Designing a minibinder against a type II secretion system protein

The target is a type II secretion system protein from Campylobacterota.

Target sequence: MHLELTPEALLTQLGYSVTEQTLNQIKRIIENTEGLEKFLPHIPSFSDALAVEKGYLAMSNSEDYLKIKCDADINADNLAAFTELVSRWADKYKLALKKVDNKNTYYIIGLK

Starting binder: QQYLMTIRVYSSVDARAIKRLARQRVEKYAPALAEPGKTSFPISLDYGGRTYRLEVTIRNEGNDDD

This is the structural model for those sequences.
Amino acid sequence: MHLELTPEALLTQLGYSVTEQTLNQIKRIIENTEGLEKFLPHIPSFSDALAVEKGYLAMSNSEDYLKIKCDADINADNLAAFTELVSRWADKYKLALKKVDNKNTYYIIGLK
Amino acid sequence: QQYLMTIRVYSSVDARAIKRLARQRVEKYAPALAEPGKTSFPISLDYGGRTYRLEVTIRNEGNDDD
């Protein structure tokens, strides 16, 4: 099923409440991330896969991108699986990622 | 404050309807549960004659940097 790309639908799919603040934030991310619409149908599956390994997909507070991040309490086994999962999905769906230095956080800066 | 709610279903089926119903059930309580950091709790939802066990996670990052 193809989902219509709207800021509201994307927020709900990610797990945010729809407010003026979240709408403005997600709109900036959509504008700043070339090709994001190509990945949007896969967000629910990606979020499900991440959750198994203590990871999640969120809006960044530092940049106008979606970020892939893991919980601070992730153990070493989950961290290894999280890292592998991120690499595998980036390769499969042609995600251009930028890793935040010294953190297990990746910005989705576009699609390759 | 902004918070992120995600729902995990411990089943291999497409759980979109189940997650939507679970979100509706807990959404009005989420602001009160959105303490700084991560809060997780289980719920059970009856759907289609089955009971599903779900994990609701609410994350409040506040204005912290990535």

All structures and binding effects described here are computed predictions, not measurements.

1. Q: What do A32E in the binder's helix, K38V in its second strand, and E61L and N63A in its tail do to the starting design? A: They are predicted to impair binding, so the start remains the incumbent. Binder Lys38 loses its salt bridges to target Asp71 and Asp73. Leu61 rests against target Tyr16, whereas Glu61 bonded to target Tyr56, Lys67 and Lys69. Lost charge pairing is a plausible cost, though no single mutation can be blamed.

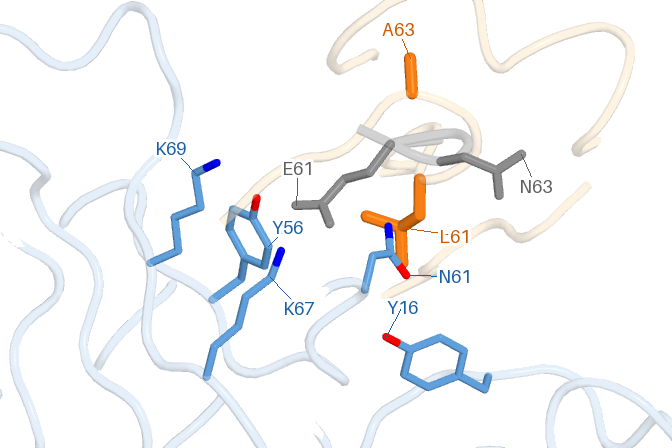
E61L and N63A near target Tyr16, Tyr56, Asn61, Lys67 and Lys69, with old side chains gray, new ones orange and target residues blue. Only one of the repeated predictions is pictured each time, with dashes for its possible hydrogen bonds; the text counts only contacts that most of the models share.

2. Q: How do the helix mutations R16A and R23F fare? A: The pair is expected to reduce affinity. Binder position 16 has no stable contact either way, while Phe23 settles onto target Gly15, Tyr16 and Ser17. That gain may be offset as binder Tyr3 loses its hydrogen bond to target Ser17, and binder Glu61 its salt bridge to target Lys67.

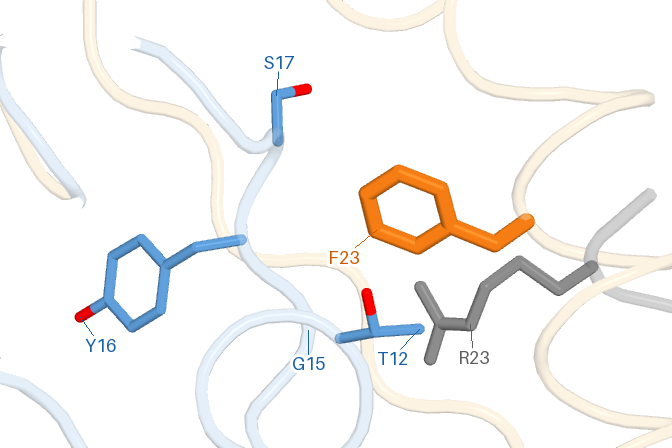
R23F beside target Thr12, Gly15, Tyr16 and Ser17.

3. Q: What if both ends of the binder change, through Q2H, Y3I, G62N and D66I? A: The combination is predicted to be harmful. The binder's terminal Asp66 had a salt bridge to target Lys67 and hydrogen bonds to Ser60 and Tyr107, but isoleucine only grazes target Lys103. A hydrocarbon side chain probably suits this polar, lysine-rich patch poorly. Binder Ile3 also lacks the hydrogen bond to target Ser17.

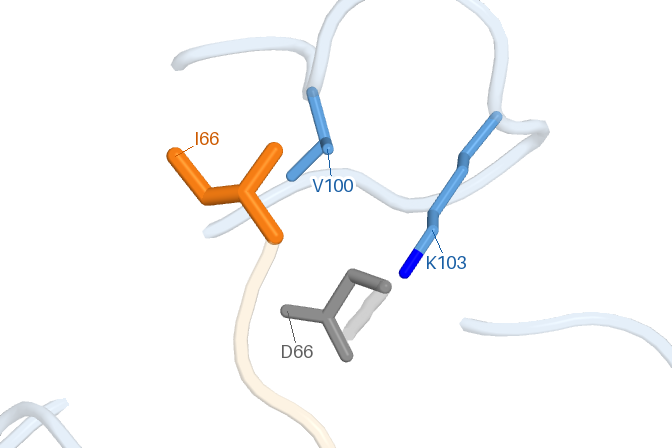
D66I near target Val100 and Lys103, with the old binder laid onto the new pose.

4. Q: What follows from I7Y in the first strand, K19H and E27H in the helix, and D66F? A: This design is predicted to impair binding severely. It yields no reliable bound structure, so its contacts are unknown. Removing the charges that paired binder Lys19 with target Asp48, and binder Asp66 with target Lys67, may contribute.

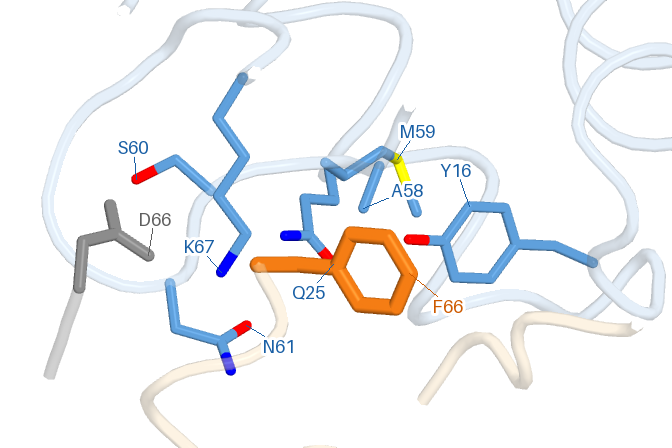
D66F near target Ser60, Asn61 and Lys67, with the variant laid onto the earlier design's pose.

5. Q: How about R16F, K19Y and R23S in the helix, together with D66Y? A: They are expected to reduce affinity sharply. Again the binder cannot be placed with confidence, and again Lys19 and Asp66 are both gone. This suggests that their salt bridges matter, without separating one from the other.

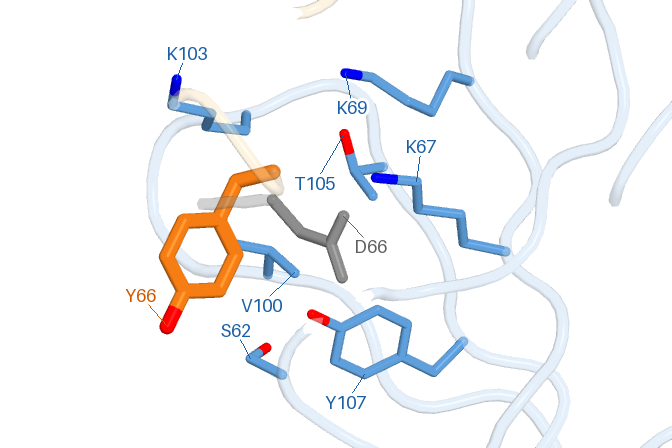
D66Y among target Ser62, Lys67, Lys69, Lys103 and Tyr107.

6. Q: What happens with Y3Q in the first strand and E61Y, D65Q and D66Y in the tail? A: The set is predicted to be very harmful, and the start is still the incumbent. No trustworthy complex emerges, even with binder Lys19 intact. Stripping acids from a tail that faces target lysines is a likely cause.

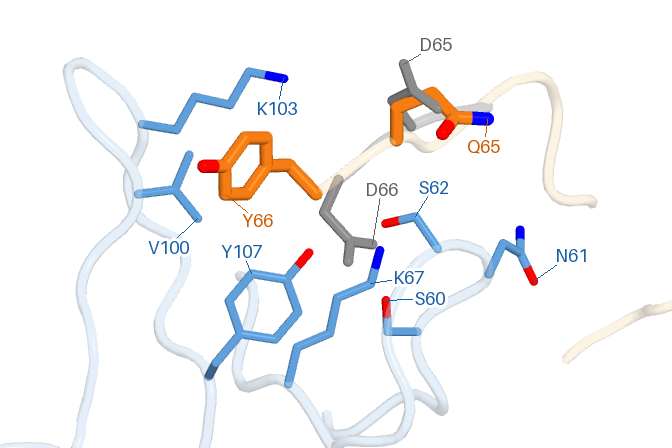
D66Y and D65Q near target Ser60, Ser62, Lys67, Lys103 and Tyr107.

7. Q: What do A15K in the helix and E61V in the tail do? A: They are predicted to improve binding, and this design becomes the incumbent. Binder Lys15 forms a salt bridge with target Asp48, where alanine had no lasting contact. Val61 gives up glutamate's salt bridges but leans on target Tyr16 and makes a backbone hydrogen bond to target Asn61. Meanwhile, binder Asp64 takes over the bonds to target Tyr56 and Lys67, which may make Glu61 dispensable.

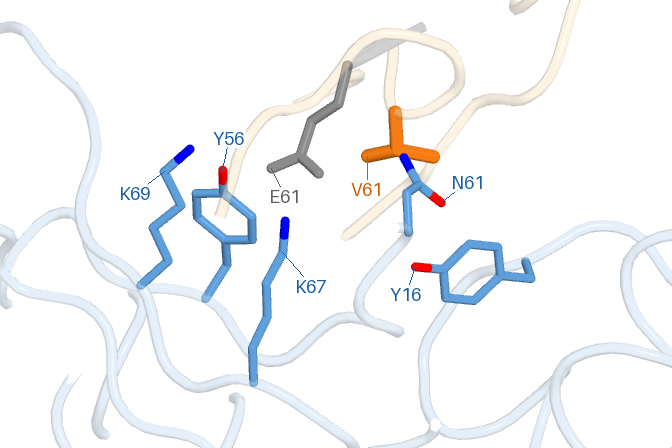
E61V with target Tyr16, Tyr56, Asn61, Lys67 and Lys69.

8. Q: How does the new incumbent respond to R23F in the helix and D65P in the tail? A: These mutations are expected to reduce affinity. Binder Phe23 lies against target Gly15 and Tyr16 but forfeits arginine's hydrogen bond to the Gly15 backbone, and binder Tyr3 again releases target Ser17. Pro65 keeps the backbone bonds to target Lys67 and Lys69, so the losses around position 23 are the more visible suspects.

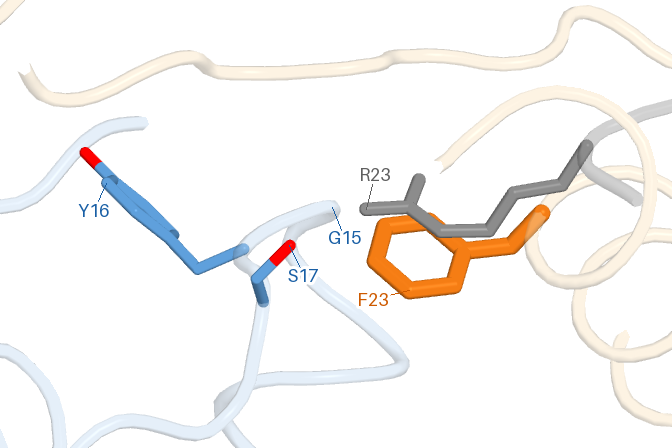
R23F against target Gly15, Tyr16 and Ser17.

9. Q: What if R23F comes instead with Q2L and Y3L near the N-terminus and G62S in the tail? A: This set is expected to enhance affinity, and all four mutations enter the incumbent. Binder Leu2 touches target Tyr16, Phe23 covers target Thr12, Gly15 and Tyr16, and Leu3 and Ser62 make only glancing contact. Elsewhere, binder Val9 gains a backbone hydrogen bond to target Asp48, and binder Lys15 nestles against target Pro44 and Asp48. The value of a ring at position 23 seems to depend on the surrounding sequence.

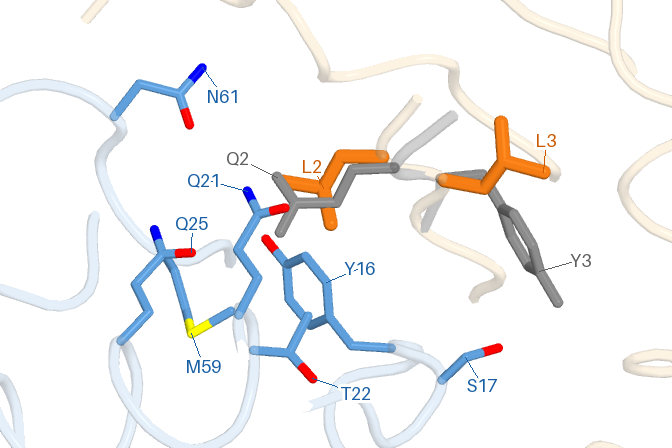
Q2L and Y3L near target Tyr16, Ser17, Thr22 and Gln25.

10. Q: What comes of K19R, R20S and E27F in the helix, plus D65Q? A: They are predicted to impair binding greatly. Binder Arg19 reaches the backbone of target Gln13 but lacks lysine's salt bridge to target Asp48. Phe27 contacts target Tyr16 and Ser17 without glutamate's hydrogen bond to Ser17. Contacts at binder positions 20 and 65 are unchanged, so those lost polar links may explain the drop.

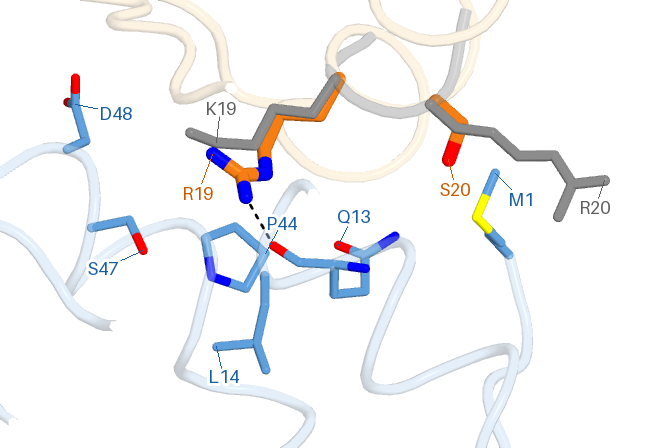
K19R and R20S near target Gln13, Pro44 and Asp48.

11. Q: What about L3E, R8T and V9L in and just after the first strand, with D64H in the tail? A: Together they are predicted to be very harmful. Binder His64 offers a hydrogen bond to target Lys69 in place of aspartate's salt bridges to Lys67 and Lys69. Target Asp48 also loses its backbone hydrogen bond from binder position 9 and its salt bridge to binder Lys15. Both charged regions appear to suffer at once.

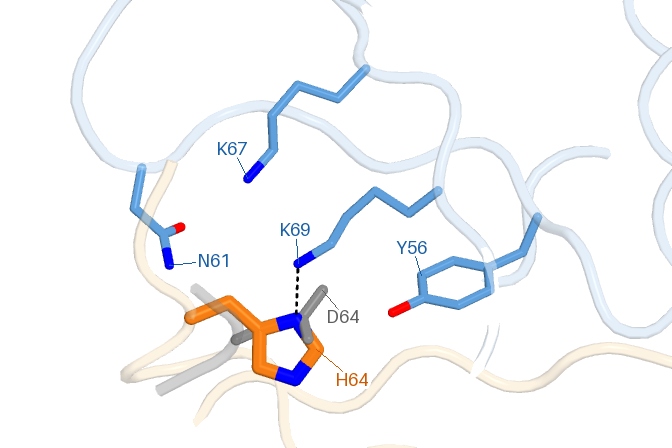
D64H with target Tyr56, Asn61, Lys67 and Lys69.

12. Q: What do the reversions K15A, F23R and S62G do alongside the helix mutation R25Q? A: They are expected to reduce affinity substantially. Binder Ala15 abandons target Pro44, Ser45 and Asp48, presumably because it is short and uncharged. Arg23 bonds to target Gly15 but no longer covers Thr12 or Tyr16, and binder Val9 loses its bond to target Asp48. Binder position 25 makes no stable contact in either form.

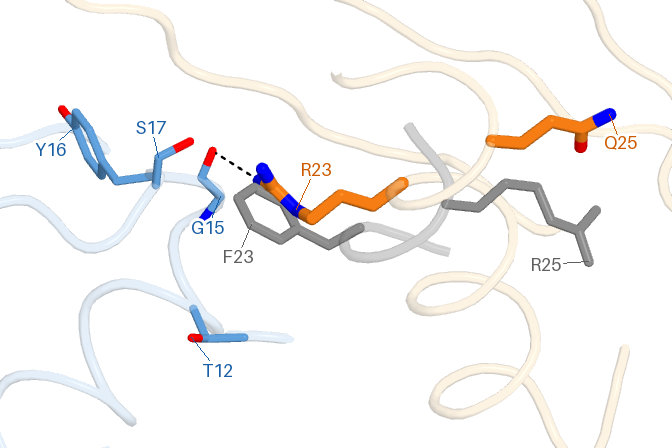
F23R and R25Q, shown with target Thr12, Gly15, Tyr16 and Ser17.

13. Q: And the reversions L2Q, F23R and V61E, with T39A in the second strand? A: This design is predicted to impair binding markedly. Binder Glu61 recovers bonds to target Tyr56 and Lys67, but binder positions 2 and 23 both leave target Tyr16. The binder's Val9 hydrogen bond and Lys15 packing at target Asp48 also disappear. The restored salt bridge apparently cannot make up for these losses.

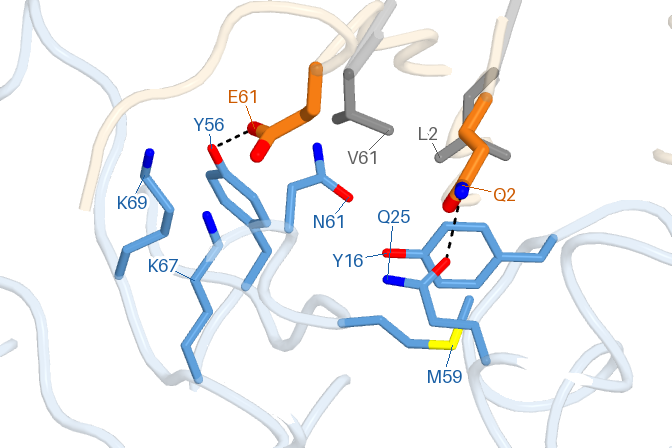
L2Q and V61E near target Tyr16, Gln25, Tyr56 and Lys67.

14. Q: How do L3R and R8Q in the first strand fare with F23L and D65G? A: They are expected to reduce affinity greatly. Binder Leu23 still meets target Thr12 and Gly15 but misses Tyr16, hinting that a smaller hydrophobic group cannot stand in for the ring. Other losses cloud that reading: Gln8 leaves target Val52, Gly65 drops the backbone bonds to target Lys67 and Lys69, and binder Val9 and Lys15 lose contacts at target Asp48.

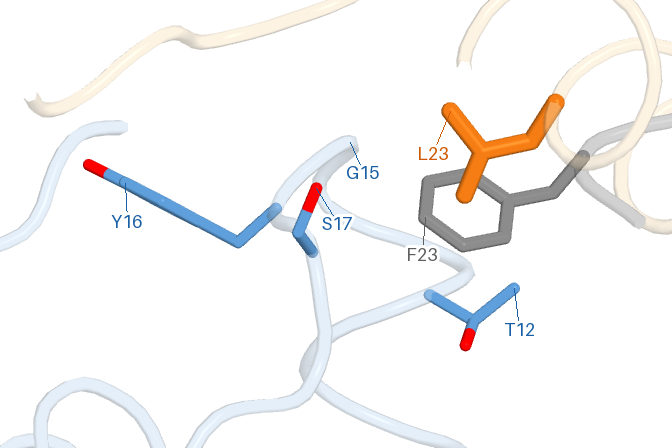
F23L beside target Thr12, Gly15, Tyr16 and Ser17.

15. Q: What is the effect of L4W in the first strand and V9H in the following loop? A: The pair is predicted to be highly harmful. Binder Leu4 fitted among target Gly15, Tyr16 and Tyr56. Tryptophan keeps Tyr56 and bonds to the backbone of target Leu57 but leaves the other two, perhaps because of its bulk. His9 loses the backbone bond to target Asp48, so either mutation could be responsible.

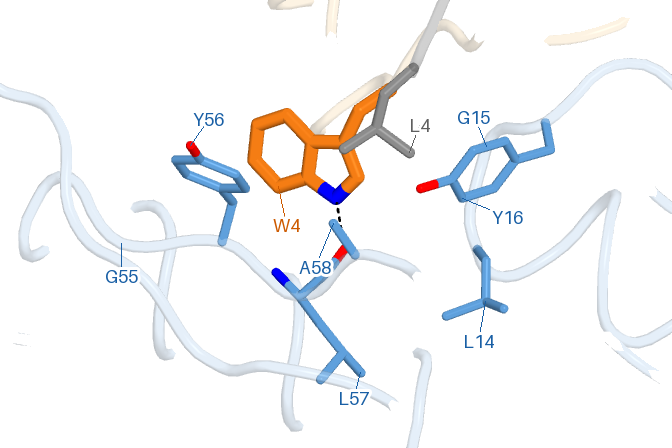
L4W among target Gly15, Tyr16, Tyr56 and Leu57.

16. Q: What if the helix takes R16Y and F23R? A: The change is predicted to impair binding strongly. In the incumbent, binder Arg16 touches target Gln13 and Pro44 and bonds to the Pro41 backbone, whereas tyrosine lies on target Thr12 and Gln13. As in the other designs that replace Phe23, that position leaves target Tyr16, and binder Val9 and Lys15 lose contacts at target Asp48. The pattern suggests that the ring helps seat the binder as a whole.

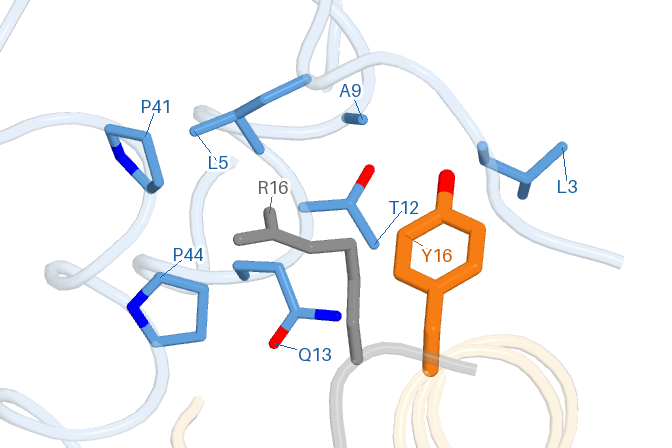
R16Y near target Thr12, Gln13, Pro41 and Pro44.

17. Q: What do the strand mutations M5I and N60D do with R16A and D65P? A: They are predicted to be helpful, and all four join the incumbent. Binder Ile5 preserves the main-chain hydrogen bond with target Gly15, and Ala16 keeps a backbone bond to target Gln13 while shedding arginine's other contacts. Pro65 loses its bonds to target Lys67 and Lys69, but binder Asp66 gains a main-chain bond with target Asn61, and binder Arg20 meets target Thr12. Asp60 has no stable partner. These mixed changes do not clearly explain the gain.

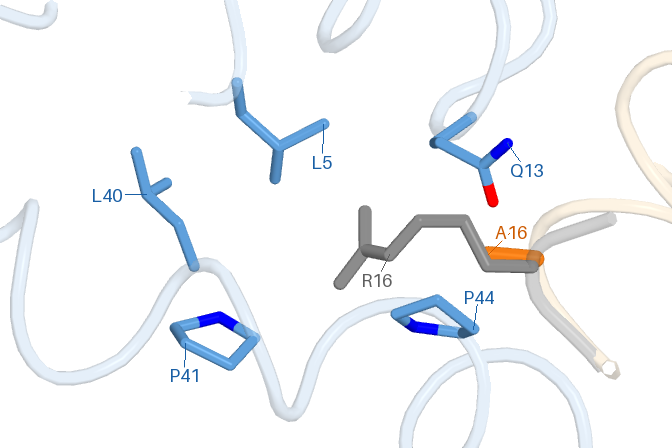
R16A near target Gln13, Pro41 and Pro44.

Design 17 is the best overall and is predicted to bind far better than the start. It carries Q2L, Y3L, M5I, A15K, R16A, R23F, N60D, E61V, G62S and D65P.

Final binder: QLLLITIRVYSSVDKAAIKRLAFQRVEKYAPALAEPGKTSFPISLDYGGRTYRLEVTIRDVSNDPD

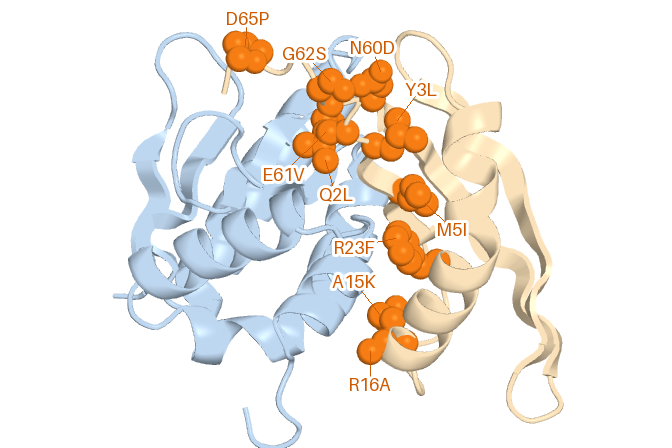
The whole final complex, with the target pale blue, the binder pale orange and side chains that differ from the start as orange spheres.

Because the mutations always come in groups, what this target wants at each position is an inference. The predictions favor matching its charges: lysines at binder positions 15 and 19 for target Asp48, binder Lys38 and Arg59 for target Asp71, and aspartates at binder positions 64 and 66 for target Lys67 and Lys69. Around target Gly15 and Tyr16, they favor nonpolar cover from binder Leu2, Leu4 and Phe23, although Phe23 features in a predicted gain only once Leu2, Leu3 and Ser62 accompany it. Backbone hydrogen bonds from binder Ile5, Val9 and Val61 to target Gly15, Asp48 and Asn61, respectively, round out the interface.

The predictions disfavor designs that put hydrophobic or aromatic residues at binder position 66, remove Asp64, replace the interface lysines, enlarge positions 4 and 9, or exchange an established Phe23 for arginine or leucine.